An exposed β-strand edge poses a chemical problem: its backbone offers hydrogen bonds, but water already satisfies them, so a binder must replace that water while fitting the side chains nearby. The target here, a universal stress protein from Corallincola, presents such a strand with helices alongside. Every structure is computed, and every outcome is a predicted change in binding rather than a measurement.

Target sequence: MGELSVIYKHILVAIDLGVDSAKVALRGAALARAYGAKLSFVMVEPGIGDSSLEEIELGLDLSARIQPKRQQMMAEFISDNVDYPVTGQWLMSGEMNRQVNKVITATEADLLVAGKHMDHRWFTQHTGQSLAGHVISDLLLVTLETS

Starting binder: MTPEELYEEALRIAREELGDELSRLTIDPVRDEDGEIYALRLRFPKPGGEIVFGFLVVEETVPSFVRNFIAQFRQ

Predicted structure:
């Protein structure tokens, strides 16, 4: 029981820097504090293959030009919103499920915390059903309101 | 540049920026199931553990991400 107990050791939080990212981050941090777990964050940006037709027409490196700024934005978001030590920050690009699983593997995270929007783009692409079928760790979906 | 060459570039930049402090930073390649590097993991030890920044290997981001990480933790 002890070694197999549900005591999380490393919690990974997926954020997109949207209006509700603070709620997701705070839930992950609260859980990390409760378990004495490490806390890390991942942000997955669309890749060139996942880009809109407009982004493709503008050029192949639009996502690359944005990524250095996104590192600073991610760090500032964490500094502004999280009052618990953050072990890692991961900035990835591509398909959400695949990239999140790669980070779970790389960090050995045992819980993923992510947001859930009712009937929104996030919900259709990264719904609990879709994430539950692909995510290789335990998953907690934080219910988010549209506002 | 190939992902392997970008990893070597990250190591070179770290040597330039840290000098005598280079041993405090570890840069690990993160590999997929085919053995290809897709990300780099920068680790900086601190009391009680380490600080980690991981990122997708893209030619235009490696120099800036490495320099930015080092600058953040030297302050």
């Amino acid at each position: 029981m002890g070694e197999l107990s549900v005591i999380y050791k490393h919690i990974l939080v997926a954020i997109d820097l949207g209006v509700d990212s603070a709620k997701v981050a705070l839930r992950g941090a609260a859980l990390a504090r409760a378990y004495g777990a490490k806390l890390s964050f991942v942000m997955v940006e669309p890749g060139i293959g996942d880009s809109s037709l407009e982004e493709i027409e503008l050029g192949l490196d639009l996502s690359a030009r944005i990524q250095p700024k996104r590192q600073q934005m991610m760090a500032e978001f964490i500094s502004d919103n999280v009052d618990y030590p953050v072990t890692g920050q991961w900035l990835m690009s591509g398909e959400m499920n695949r990239q999140v699983n790669k980070v779970i593997t790389a960090t050995e995270a045992d819980l993923l915390v992510a947001g859930k929007h009712m009937d929104h783009r996030w919900f259709t692409q990264h719904t609990g059903q879709s994430l539950a079928g692909h995510v290789i760790s335990d998953l907690l979906l934080v219910t988010l309101e549209t506002s | 540049m190939t992902p392997e060459e970008l990893y070597e570039e990250a190591l070179r930049i770290a040597r330039e920026e840290l000098g005598d402090e280079l041993s405090r930073l570890t840069i690990d390649p993160v590999r997929d199931e085919d053995g290809e590097i897709y990300a780099l993991r920068l680790r900086f030890p601190k009391p009680g553990g380490e600080i980690v920044f991981g990122f997708l290997v893209v030619e235009e981001t490696v120099p800036s991400f490495v320099r930015n990480f080092i600058a953040q933790f030297r302050q």

In the starting model, binder strand 3 pairs through V52, G54 and L56 with the backbone of target T87, Q89 and L91. Binder strand 2 reaches target W90, M92, K102 and A106, while binder helix 2 meets target Q67, P68 and Q71. Each variant is compared with its parent, the best design so far.

## G54K

What happens when G54K puts lysine in binder strand 3? It is predicted to be severely damaging. Glycine hydrogen-bonds to the backbone of target Q89 and L91, whereas the variant has no reliable placement. A long side chain probably lacks room here.

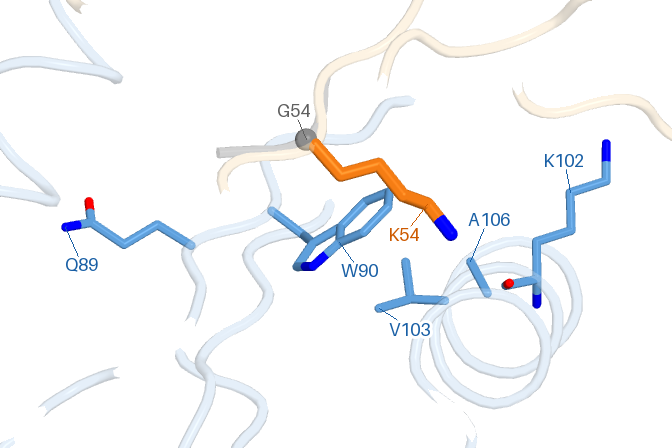
G54K is overlaid on the parent's pose near target Q89, W90 and V103, with the old residue gray, the new one orange and target residues blue. The close-ups each come from a single predicted structure, whose polar contacts are dashed; the description keeps to bonds found in a majority of the models.

## V58S and N68Y

How do V58S in a binder loop and N68Y in helix 2 fare together? The modelled interaction gets much weaker. Serine loses valine's faint contact with target A64 and Q67. Tyrosine hydrogen-bonds to target Q72 instead of Q71, against which binder F69 now rests. Either substitution could be responsible.

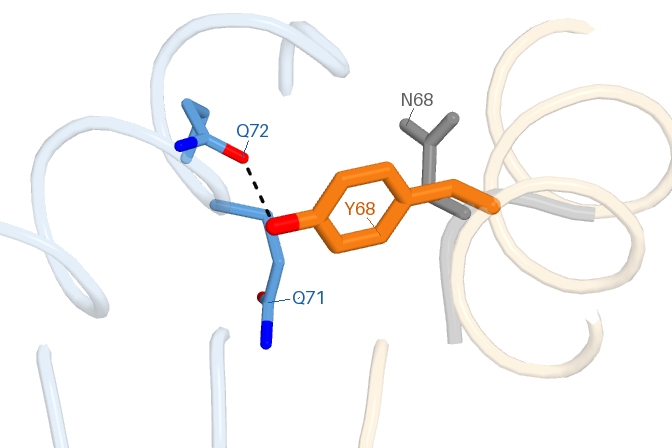
N68Y is shown with target Q71 and Q72.

## Y38E

How does Y38E, an acid in binder strand 2, compare? It is predicted to destabilize the complex greatly. Tyrosine lies against target M92 and K102. Glutamate forms a salt bridge with that lysine but leaves the methionine, and binder L56 loses its backbone bond to target L91. An ion pair apparently cannot replace the aromatic surface.

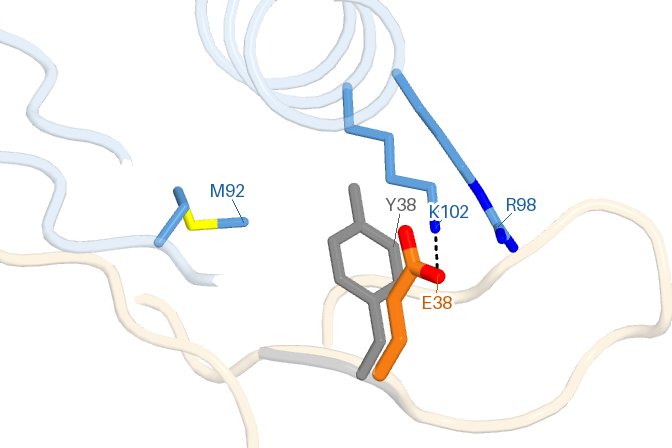
Y38E appears beside target M92, R98 and K102.

## R41V

What does R41V do in the same binder strand? It is predicted to be very harmful. Valine still touches target W90 but cannot reproduce arginine's hydrogen bond to the target A106 backbone. Binder V52 also loses its contact with target W90 and backbone bond to T87, suggesting that arginine helps seat the neighboring strand.

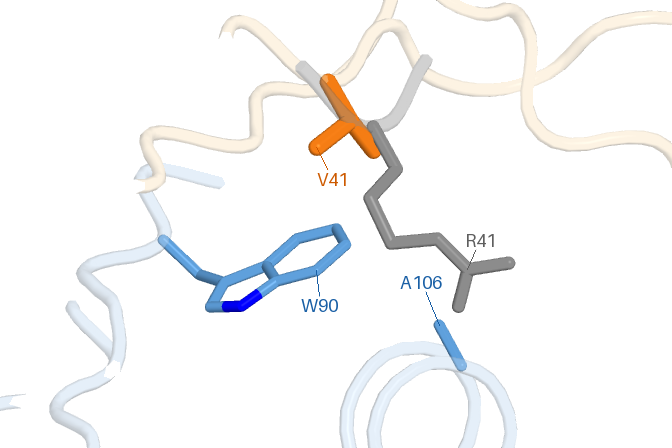
R41V is drawn with target W90 and A106.

## F65G

What if F65G removes a ring from binder helix 2? The variant underperforms in silico. Phenylalanine nestles among target Q67, P68, Q71 and L91, whereas glycine only grazes Q71, and binder N68 loses its hydrogen bond there. Lost packing and a more flexible helix are both plausible causes.

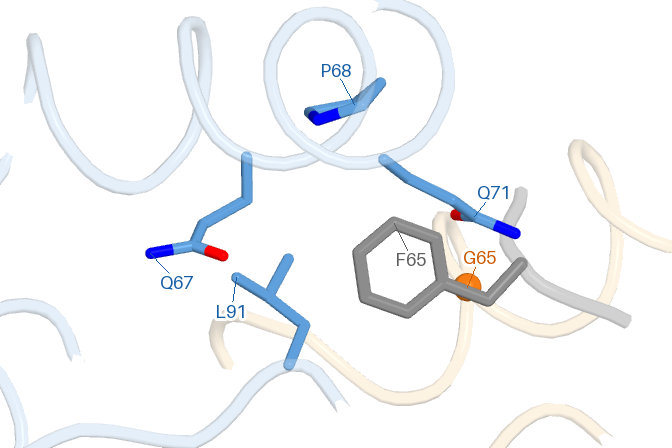
F65G is shown among target Q67, P68, Q71 and L91.

## E50A and F65L

What follows from pairing E50A in binder strand 3 with F65L? The modelled interaction gets weaker. Binder position 50 only brushes target T87 either way. Leucine keeps target Q67, P68 and Q71 but misses L91, and binder V52 leaves target W90. The ring's reach may matter, although the pair does not isolate it.

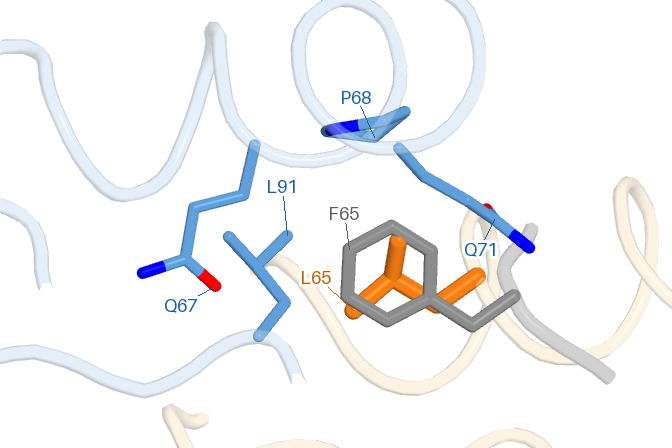
F65L appears with target Q67, P68, Q71 and L91.

## R41V and E60R

How does R41V behave alongside E60R in a binder loop? The combination is predicted to be highly damaging. In the parent, R41 engages target W90 and A106 while E60 hardly meets target A64; the variant's placement is uncertain. R41V alone already carries a large predicted cost, so the charge reversal cannot be judged separately.

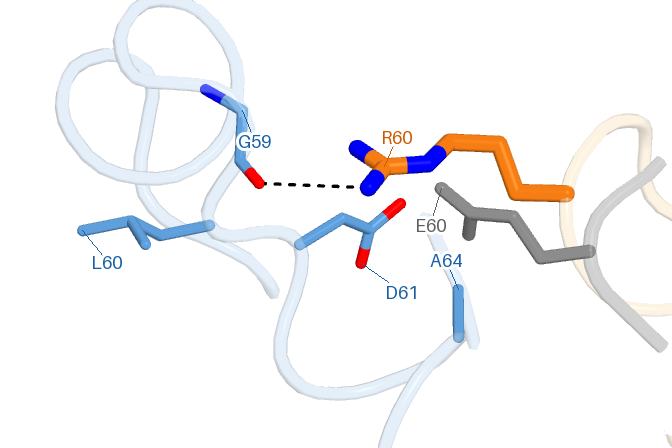
E60R is shown near target L60, D61 and A64.

## F53V and Q72L

What comes of F53V in binder strand 3 with Q72L in helix 2? The variant underperforms badly in silico and has no dependable docking. The parent's F53 touches target Q71, Q89 and L91, while its Q72 merely skims target A75. Shrinking the ring is the likelier cause, though this remains unproven.

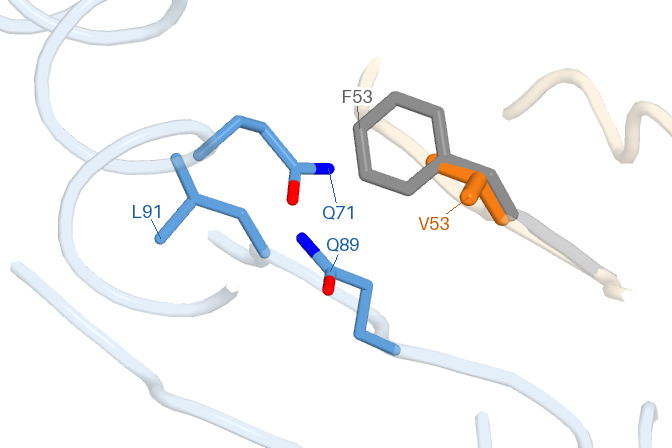
F53V is drawn beside target Q71, Q89 and L91.

## E50L and G54L

How does binder strand 3 respond to E50L and G54L? Together they are predicted to destabilize the complex severely. No clear bound arrangement replaces the parent's, where E50 grazes target T87 and G54 pairs with target Q89 and L91. Crowding at binder position 54 would fit the lysine result.

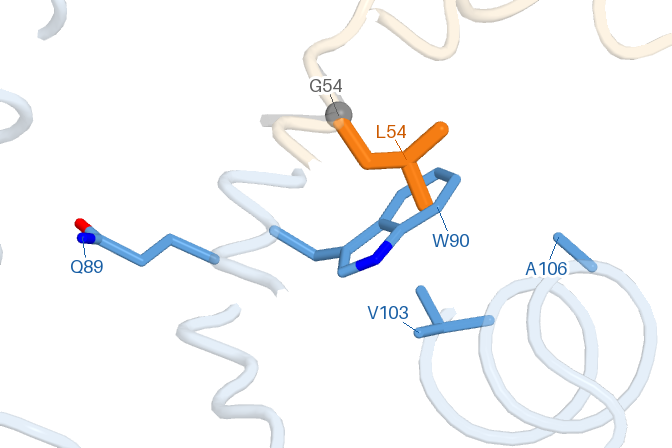
G54L is overlaid on the parent's pose near target Q89, W90, V103 and A106.

## V52H

What does V52H bring to binder strand 3? It is predicted to be helpful, and this variant becomes the parent. Histidine keeps the backbone bonds to target T87 and Q89 but gives up valine's packing against T87 and W90. Elsewhere, binder A39 gains contact with target M92. These contacts do not clearly explain the improvement.

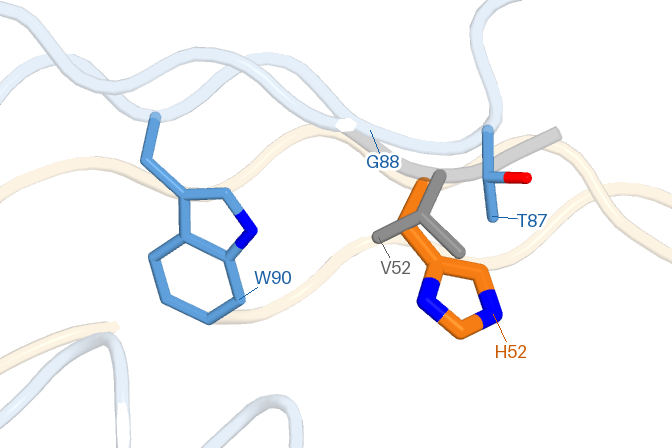
V52H is shown with target T87, G88 and W90.

## S64Y

How does S64Y in binder helix 2 compare with this parent? It is predicted to be harmful. Serine and tyrosine both rest against target P68, so the ring adds no new partner, and binder A39 loses target M92. The added bulk may shift the binder.

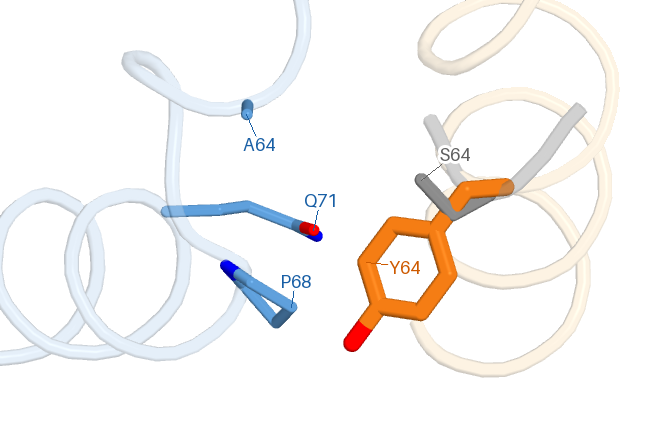
S64Y appears near target A64, P68 and Q71.

## L56M and T61V

What results from L56M in binder strand 3 with T61V in the following loop? The modelled interaction gets stronger, and both substitutions carry forward. Methionine preserves leucine's backbone bond to target L91 and contacts with M92 and S93. Valine settles against target Q67, where the parent's threonine has no persistent contact, and binder F53 picks up target L91. A less polar loop may help, but neither substitution is tested alone.

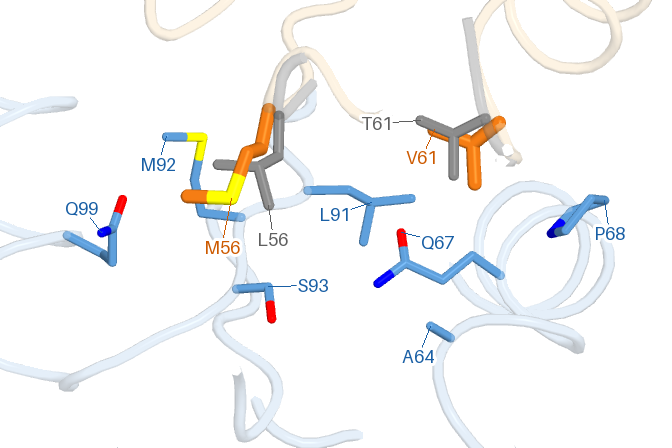
L56M and T61V are shown with target Q67, L91, M92 and S93.

## M56S

What if M56S now makes that binder strand position small and polar? It is predicted to be advantageous and joins the parent. Serine retains the backbone bond to target L91 and the packing against M92 and S93, and adds a hydrogen bond to the S93 backbone. Binder V58 also gains target I66. A short hydroxyl side chain seems well suited to the polar backbone here.

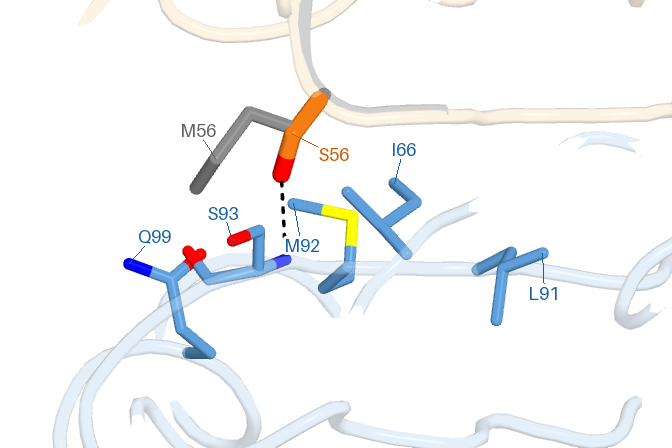
M56S is drawn with target I66, L91, M92 and S93.

## F69M

How does F69M in binder helix 2 fare? It is predicted to destabilize the complex. Methionine presses against target Q71, which phenylalanine scarcely reaches, and binder K46 gains a hydrogen bond to the target V86 backbone. However, binder F53 loses target Q71 and L91, a loss that may outweigh those gains.

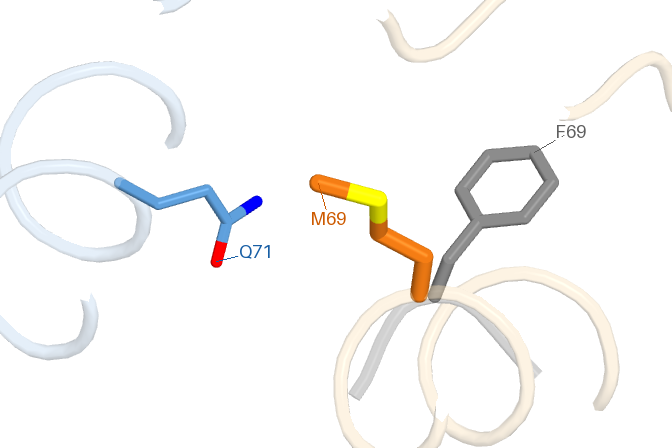
F69M is shown beside target Q71.

## G54L

What does G54L do by itself in binder strand 3? The modelled interaction gets far weaker. Glycine's pairing with target Q89 and L91 gives way to an unresolved placement. Since neutral leucine behaves like lysine, size rather than charge is the likely obstacle.

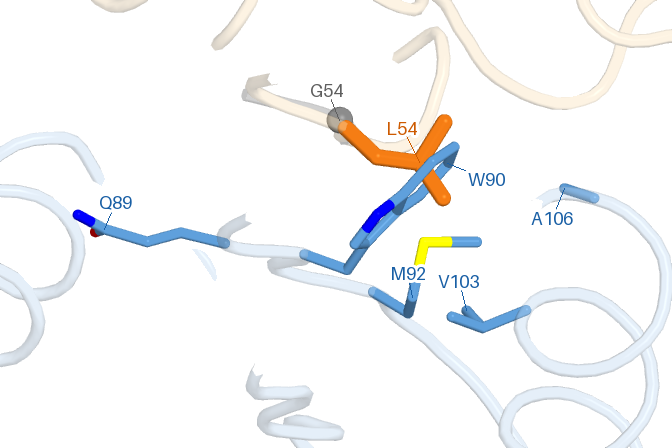
G54L is overlaid on the parent's pose among target W90, M92, V103 and A106.

## G54Y and S56W

What happens when G54Y and S56W add aromatic rings to binder strand 3? The pair is predicted to be very damaging. The parent's residues hydrogen-bond along target Q89, L91 and S93, but the variant cannot be positioned reliably. Bulk at binder position 54 could suffice to explain this, leaving tryptophan's effect unknown.

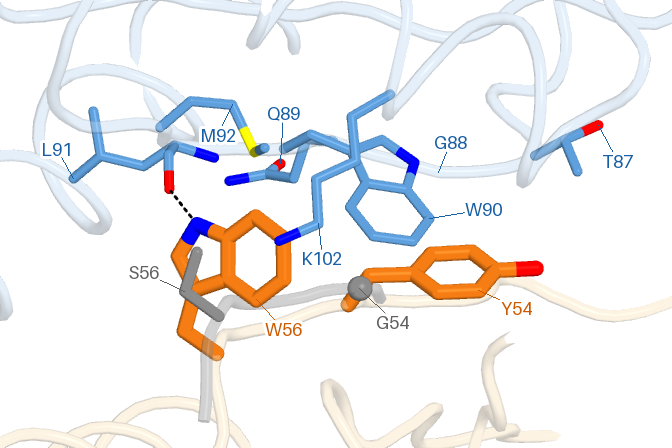
G54Y and S56W appear with target Q89, W90, L91 and M92.

## H52I

How does H52I, a return to a branched side chain in binder strand 3, compare? It is predicted to be harmless, with about the same outcome, so the parent keeps histidine. Isoleucine maintains the backbone bonds to target T87 and Q89 and adds contact with W90. Valine also touches that tryptophan, so this contact does not explain how the three residues compare.

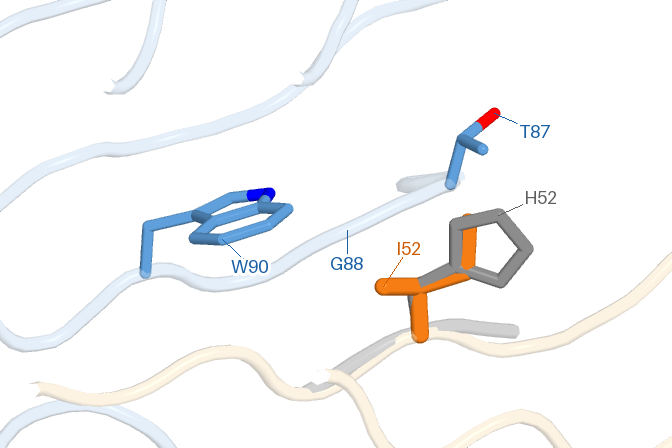
H52I is shown with target T87, G88 and W90.

## F69D

What does F69D, a charge in binder helix 2, do? The variant underperforms by a wide margin in silico, with no trustworthy docking. Phenylalanine only brushes target Q71, so direct contacts explain little. Aspartate may disturb the binder's own helix or core.

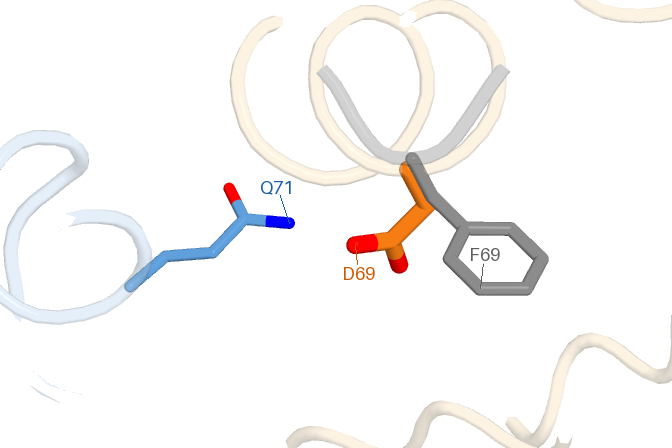
F69D is overlaid on the parent's pose near target Q71.

## Y38W

What if Y38W enlarges the ring in binder strand 2? It is predicted to be tolerated, with little change, and the parent keeps tyrosine. Both rings cover target M92 and K102. Tryptophan adds target A106 but lacks tyrosine's hydrogen bond to the K102 backbone, possibly an even trade.

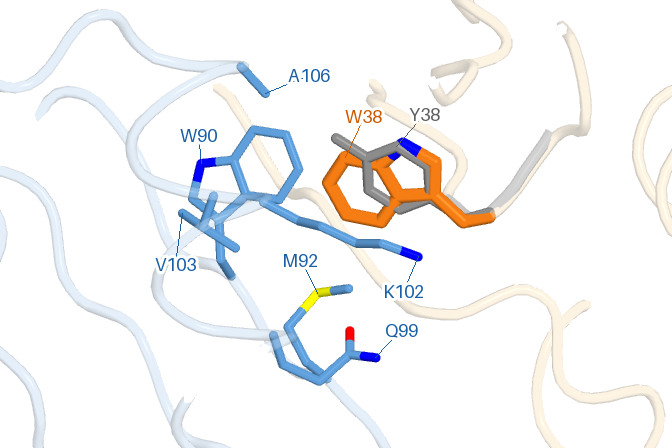
Y38W is drawn with target M92, K102 and A106.

## What the target favors

The best design carries V52H, T61V and serine at position 56, reached through L56M and then M56S. It greatly outperforms the starting binder in silico, and its interface is modelled with confidence.

Final binder: MTPEELYEEALRIAREELGDELSRLTIDPVRDEDGEIYALRLRFPKPGGEIHFGFSVVEEVVPSFVRNFIAQFRQ

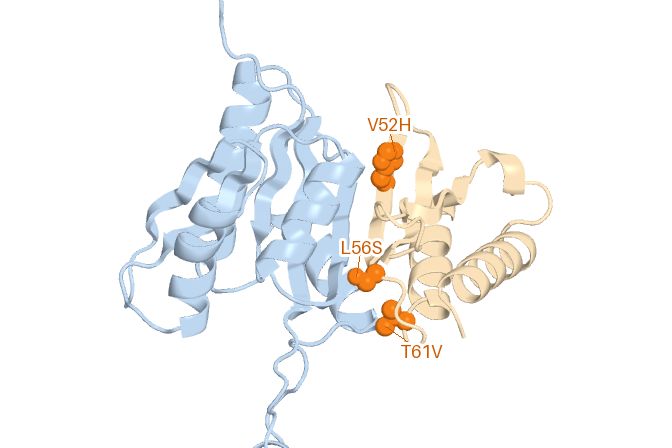
The final complex shows the target in pale blue and the binder in pale orange, with side chains that differ from the start as orange spheres.

The predictions favor a binder strand whose positions 52, 54 and 56 pair with the backbone of target T87, Q89 and L91. They prefer histidine or isoleucine at binder position 52, glycine at 54, and at 56 a serine that also hydrogen-bonds to target S93.

On one flank, they favor an aromatic ring at binder position 38 against target M92 and K102, and binder R41 spanning target W90 and A106. On the other, they favor keeping binder F53 and F65 against target Q71 and L91, binder N68 bonded to target Q71, and binder V61 beside target I66 and Q67. The evidence for binder positions 53, 61 and 68 comes only from paired substitutions.

The predictions disfavor bulk at binder position 54, tyrosine at 64, an acid at 38, shortening R41 or F65, and replacing F69 with methionine or aspartate. A new contact seems worth little when it disturbs the strand pairing or the aromatic packing around it.